The target is a YciI family protein from Planomicrobium okeanokoites.

Target sequence: MKYLCLGYYNKEKMDALPTEEVEGIMLECQTHIKNLYSSSNVLMDVGISQEVHRLKRVNGEIQTESGMPNQLEKVIGSAFILEAENMDKAIQIASLHPTVQVKRGEQLGWEIEIFAIDSFDLKE

Starting nanobody (VHH), numbered sequentially along the chain: EVQLVESGGGLVQAGESLRLSCAASGSTIGGWFIGWYRQPPGKQREGVAAIIGYDRIKYAESVKGRFAISKANAKNTVYLQMNSLRPEDTAVYYCKVWERYQFYWGQGTQVTVSS

All structures and binding outcomes described here are computational predictions, and none has been measured.

## Mutant 1: Y54S + Y101H

Y54S + Y101H left the modelled interface about as good as before, so the starting nanobody remained the working design. In CDR2, Y54 had rested against target Q50, E51 and M68, whereas the small serine only grazed that area. In CDR3, H101 gave up the tyrosine's hydrogen bond to target H97 but made one to D45. Binder R56 also gained a hydrogen bond to the backbone of target M14, so gains may have offset losses.

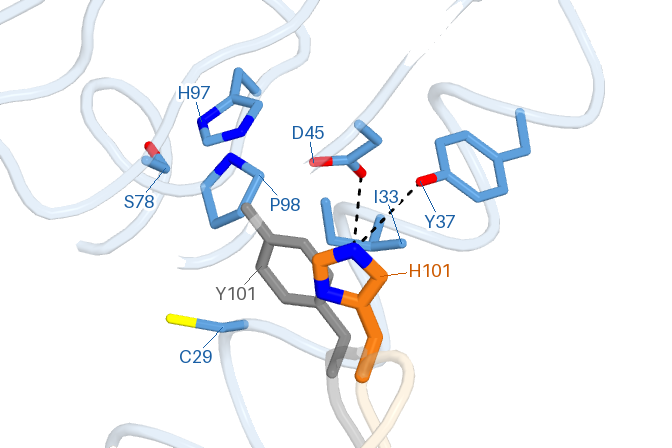
Y101H among target residues including I33, D45 and H97, with the old side chain gray, the new one orange and the target's residues blue. These views use one predicted model apiece and draw its polar contacts as dashes; the text counts only contacts that most of the models share.

## Mutant 2: G30S + F33D

With G30S + F33D, both in CDR1, the modelled interface deteriorated sharply. The binder could not be placed reliably, so there were no new contacts to interpret. G30 had only skimmed the target, while F33 had lain against target T19, E23 and M26. Aspartate would remove that aromatic surface and bring a negative charge near E23, a plausible cause, although this pair alone could not establish it.

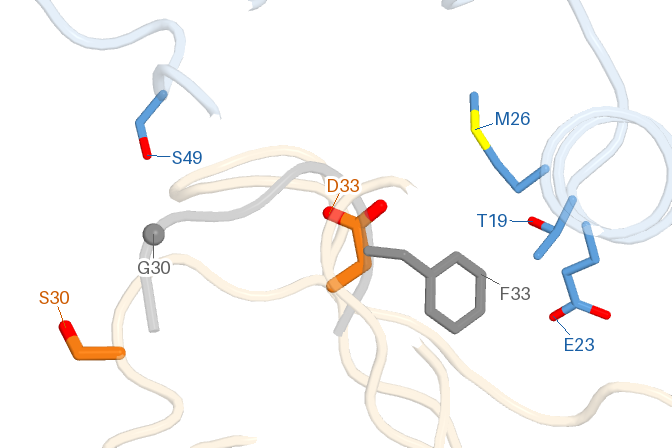
G30S + F33D with target T19, E23, M26 and S49.

## Mutant 3: D55Q + F103L

The modelled interaction got weaker with D55Q + F103L. Neutral glutamine in CDR2 lost the salt bridge from D55 to target K11. In CDR3, F103 had covered E23, M26 and L27 on a target helix, but leucine merely brushed Q30. Binder F33 also lost contact with target M26. Poorer coverage of the helix is a reasonable explanation, though the two substitutions were not separated.

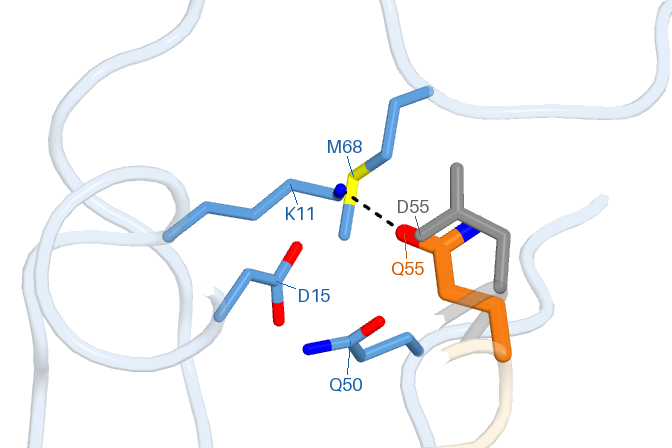
D55Q beside target K11, D15, Q50 and M68.

## Mutant 4: R56Y

R56Y made no real difference to the modelled interface and was not kept. This CDR2 arginine had donated hydrogen bonds to the backbone of target D15 and L17. Tyrosine stayed against D15 without those bonds, while binder K58 picked up one to the L17 backbone. A neighbouring donor may therefore have filled in.

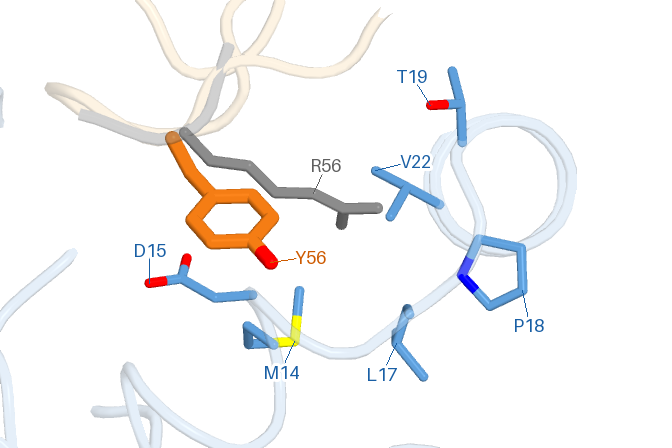
R56Y near target M14, D15, L17 and P18.

## Mutant 5: Y54N + D55S

After Y54N + D55S, the modelled interaction was about as strong as in the working design. N54 settled against target S49 in place of the tyrosine's broader contact. S55 exchanged the salt bridge to target K11 for a hydrogen bond to Q50, and binder R56 reached the backbone of target M14. The salt bridge thus appeared dispensable, at least when other polar contacts formed.

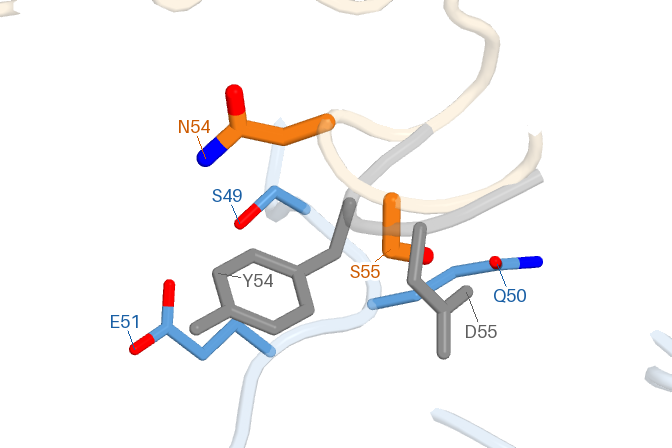
Y54N + D55S near target S49, Q50 and E51, with the old binder overlaid on the new pose.

## Mutant 6: Y54H + Y101K

The modelled interface held steady with Y54H + Y101K. H54 retained contact with target Q50 but not E51 or M68. K101 preserved the backbone hydrogen bond to target Q30 and the contact with I33, and replaced the bond to H97 with a salt bridge to D45. Lysine may fit here because its hydrocarbon stem can lie along the isoleucine while its charged tip meets the aspartate.

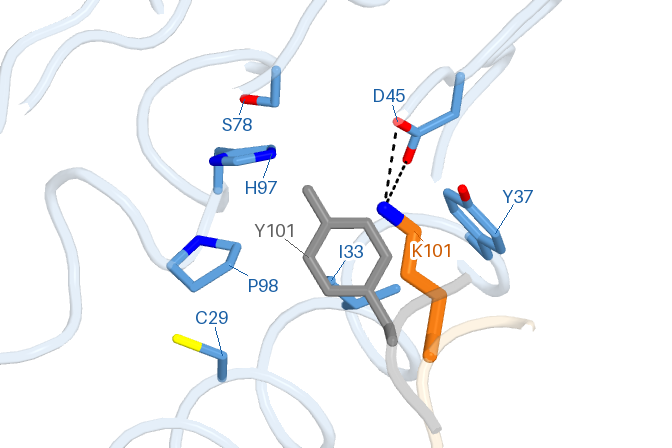
Y101K with target C29, I33, D45 and H97.

## Mutant 7: D55S + W98M

D55S + W98M weakened the modelled interaction. Serine lost the salt bridge to target K11, this time without a bond to Q50. In CDR3, M98 still touched target M26, but binder F33 no longer did, and new contacts from binder R100 to target D45, V46 and G47 did not make up the difference. Since D55S had been tolerated in another pairing, suspicion falls on losing the broad, rigid tryptophan ring, though W98M was not tested alone.

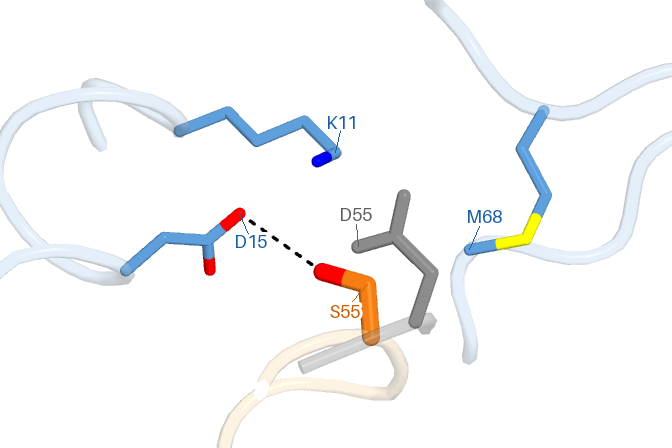
D55S beside target K11, D15 and M68.

## Mutant 8: T28A

T28A left the modelled interface essentially unchanged. Neither threonine nor alanine made a lasting contact with the target from this CDR1 position, so trimming the side chain probably removed nothing the interface used.

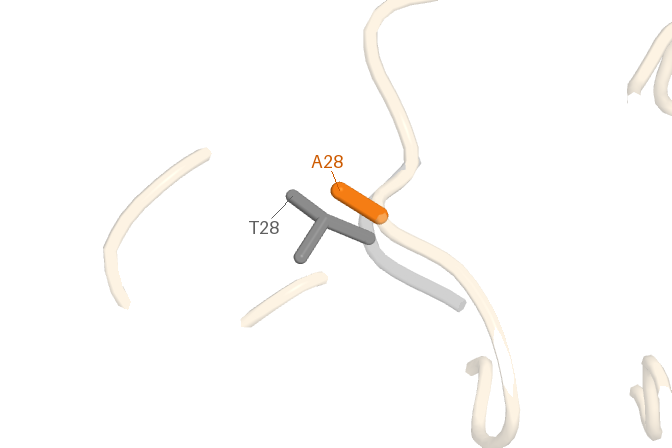
T28A, with no target residue close enough to be drawn.

## Mutant 9: G30S

On its own, G30S neither strengthened nor weakened the modelled interaction appreciably. Glycine had lightly touched target I48, S49 and Q50, and serine made no consistent contact. Binder Y54 meanwhile traded target E51 and M68 for S49 and a hydrogen bond to the I48 backbone. This tolerance points to F33D as the main source of the large loss in mutant 2.

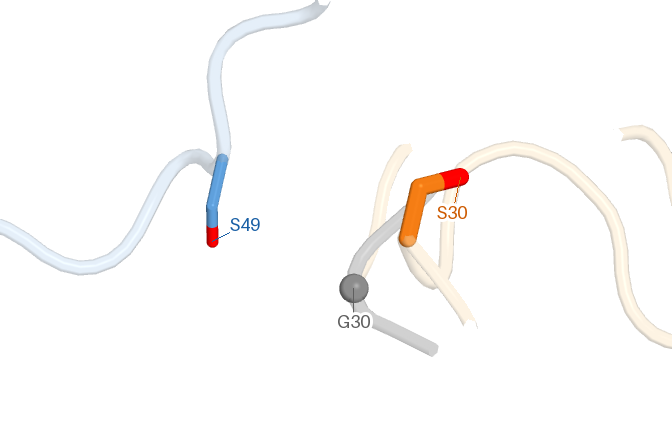
G30S next to target S49.

## Mutant 10: F33H + Y54V

The modelled interface deteriorated with F33H + Y54V. Where phenylalanine had spanned target T19, E23 and M26, histidine only grazed T19. V54 still reached target Q50 and M68. The losses spread further, as binder W32, I52 and F103 parted from target Y9, T19 and L27, respectively. Given the earlier tolerance at position 54, the histidine seemed the likelier cause.

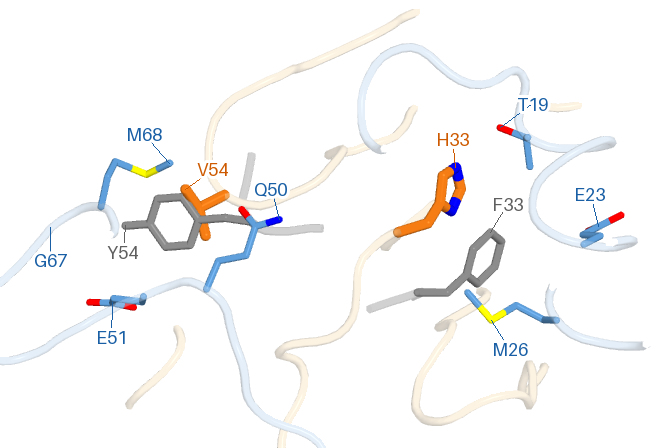
F33H + Y54V with target T19, E23, M26, Q50 and M68.

## Mutant 11: F33H

F33H alone was enough to weaken the modelled interaction. Histidine lay against target E23 and M26 but lost T19, and binder Y101 lost its hydrogen bond to target H97. Together with the aspartate result, this suggests that this face of the helix prefers a large nonpolar ring to a smaller polar or charged side chain.

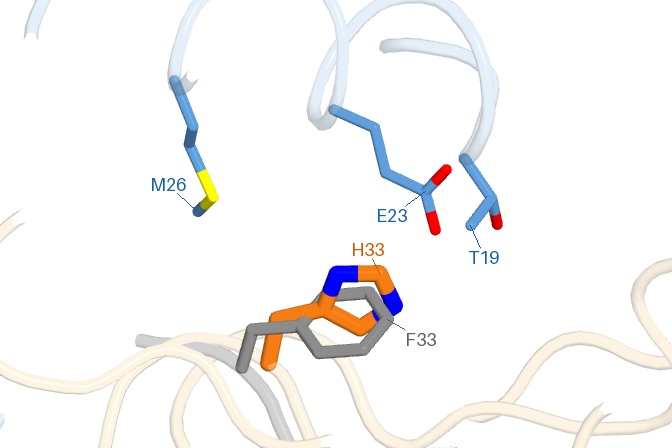
F33H against target T19, E23 and M26.

## Mutant 12: D55E

With D55E, the modelled interface stayed on a par with the working design. Glutamate maintained the salt bridge to target K11 and avoided the aspartate's close approach to the similarly charged target D15. Binder Y37 also settled against target E23. These changes looked favorable, and the contacts do not explain why they brought no clear gain.

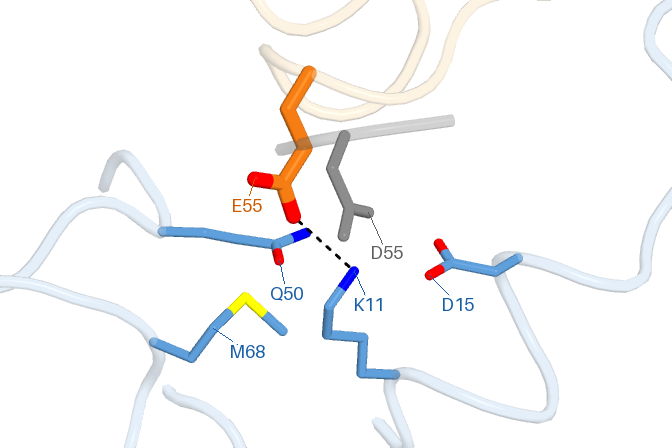
D55E near target K11, D15, Q50 and M68.

## Mutant 13: Q102L

Q102L made the modelled interaction weaker. Both glutamine and leucine had only a glancing contact with target Q30, so the contacts offer no explanation. A hydrophobic side chain might be poorly suited to this part of CDR3, or might alter the loop's preferred shape, but both ideas are conjecture.

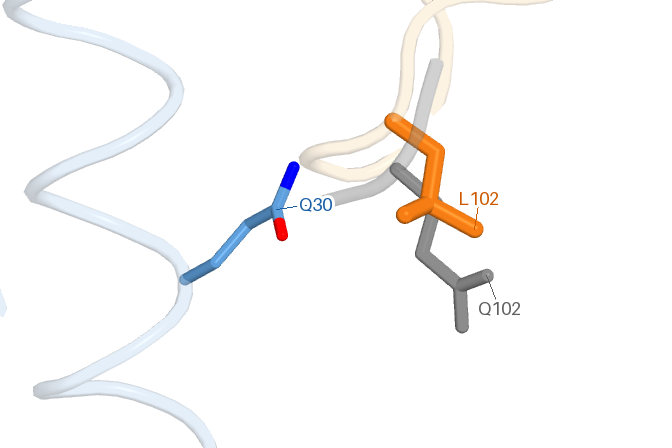
Q102L beside target Q30.

## Mutant 14: G30D + Y101F

G30D + Y101F caused the modelled interface to deteriorate. D30 did little more than brush target S49. F101 kept the backbone hydrogen bond to target Q30 and the contact with I33, but it had no hydroxyl to bond to H97. It also lay against target D45 without the polar partnership that histidine and lysine had offered. Position 101 may need a polar tip, although the added charge at position 30 could also be responsible.

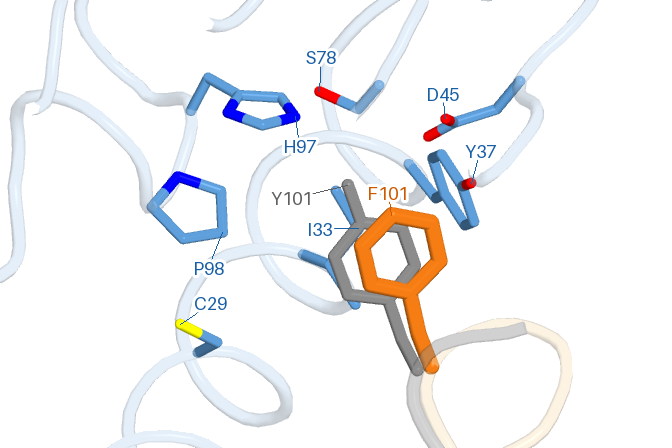
Y101F with target C29, I33, D45 and H97.

## Mutant 15: Y54M

The modelled interaction was much the same with Y54M, leaving the starting sequence as the working design. Methionine covered target Q50, E51 and M68 as tyrosine had, and added a backbone hydrogen bond to Q50. The backbone of binder G30 also bonded to target S49. Extra contacts brought no clear benefit, suggesting that this patch contributed little.

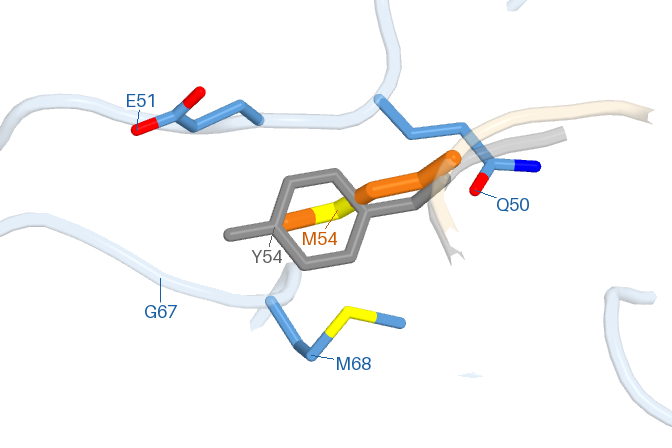
Y54M against target Q50, E51, G67 and M68.

## Mutant 16: W32Y

W32Y greatly improved the modelled interface, and this mutant became the working design. The CDR1 tryptophan had sat among target Y9, M14, M26 and Q50. Tyrosine kept Y9, M14 and M26, and touched V22 in place of Q50. Its smaller ring may fit more snugly into this largely hydrophobic patch, though the modest change in contacts only partly explains so large a gain.

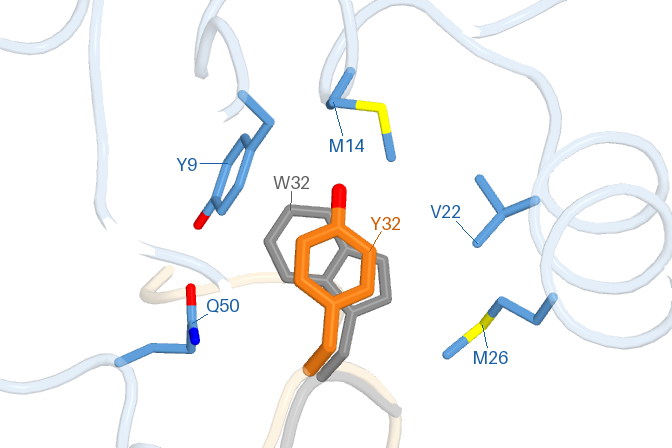
W32Y among target Y9, M14, V22, M26 and Q50.

## Mutant 17: Y54G + R56K

Adding Y54G + R56K to the W32Y design made the modelled interaction stronger, and both substitutions were carried forward. Glycine gave up the tyrosine's contacts with target E51, G67 and M68 and only skimmed Q50. K56 stayed against target D15 without the arginine's hydrogen bond to its backbone, while binder D55 gained contact with target M68. Removing a bulky ring may have let CDR2 settle more comfortably, but the contacts do not clearly account for the gain, and neither substitution can be credited alone.

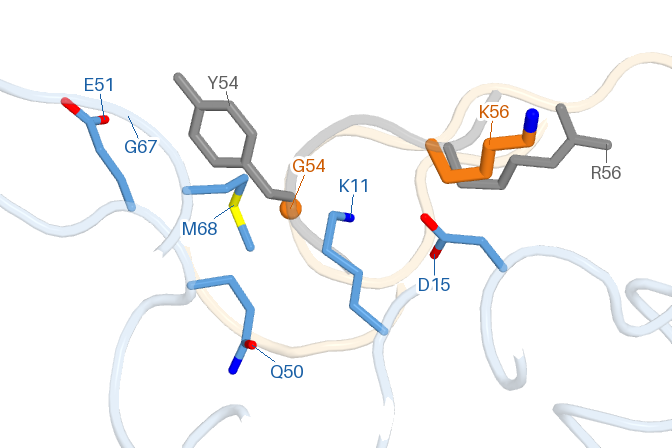
Y54G + R56K with target K11, D15, Q50, E51, G67 and M68.

## Mutant 18: G30R

G30R left the modelled interface level with the new working design and was not adopted. Despite its length, arginine made only a faint contact with target S49. Elsewhere, binder Y101 gained contact with target C29, and binder D55 lost target M68. Like serine and aspartate before it, arginine seemed to find no useful partner from position 30.

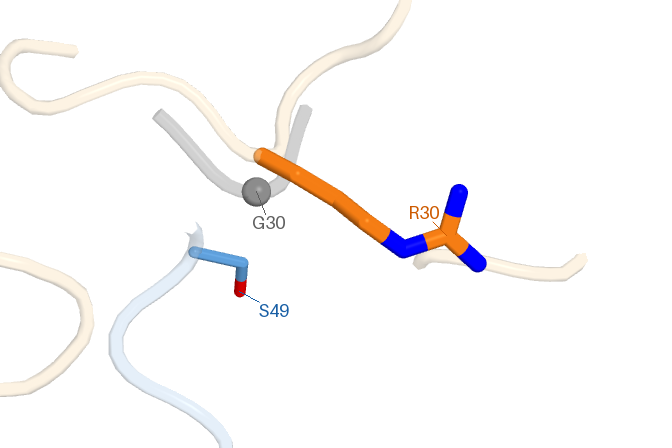
G30R next to target S49.

## Mutant 19: K96G

The modelled interaction got weaker with K96G, so the lysine stayed. From the base of CDR3, K96 had formed a salt bridge with target E23, which glycine could not replace. Binder I52 also lost contact with target V22. New backbone hydrogen bonds from binder G30 and G53 to target S49 and K11 did not compensate. With binder aromatic rings around it, E23 probably benefits from a nearby positive charge.

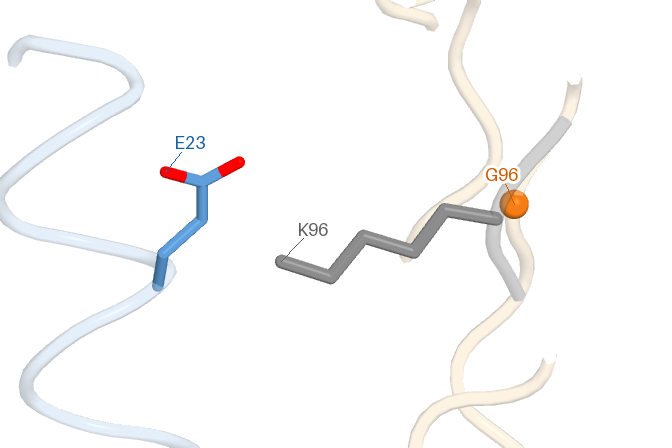
K96G beside target E23.

## What the predictions favor

The best design overall was mutant 17, carrying W32Y + Y54G + R56K. Its interface was confidently predicted, and its modelled interaction was far stronger than that of the starting nanobody.

Final sequence: EVQLVESGGGLVQAGESLRLSCAASGSTIGGYFIGWYRQPPGKQREGVAAIIGGDKIKYAESVKGRFAISKANAKNTVYLQMNSLRPEDTAVYYCKVWERYQFYWGQGTQVTVSS

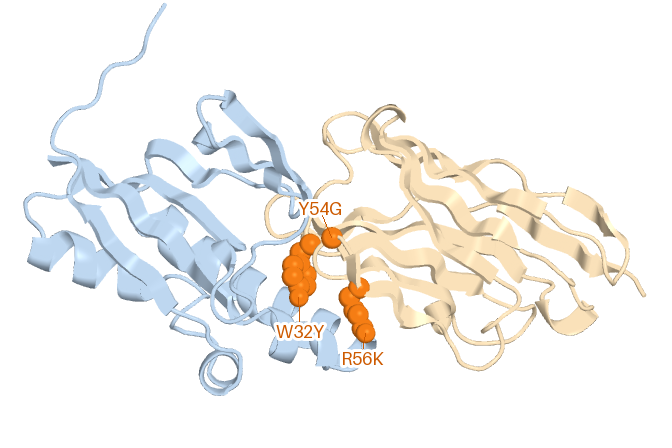
The whole final complex, with the target pale blue, the binder pale orange and the side chains that differ from the start as orange spheres.

The predictions favor aromatic coverage of the target helix around V22, E23 and M26. Tyrosine suited binder position 32 much better than tryptophan, contacting target Y9, M14, V22, M26 and Q50 in the final model. Phenylalanine was preferred at position 33. Binder W98 and F103 also met target M26 and look worth keeping, although each was replaced only as part of a pair.

They also favor polar partners within that aromatic surface. Target E23 received a salt bridge from binder K96 and a hydrogen bond from framework Y37, which was never varied. At binder position 101, the tolerated side chains could both lie against target I33 and offer a polar group to H97 or D45.

CDR2 was more permissive. The best combination paired G54 with K56, retaining D55 opposite target K11, and a large side chain at position 54 was unnecessary. Substitutions at binder positions 28 and 30 offered no gain. The predictions argue against a polar or acidic residue at 33, removing the lysine at 96 and leucine at 102, and more tentatively against losing the rings at 98 and 103 or the polar tip at 101.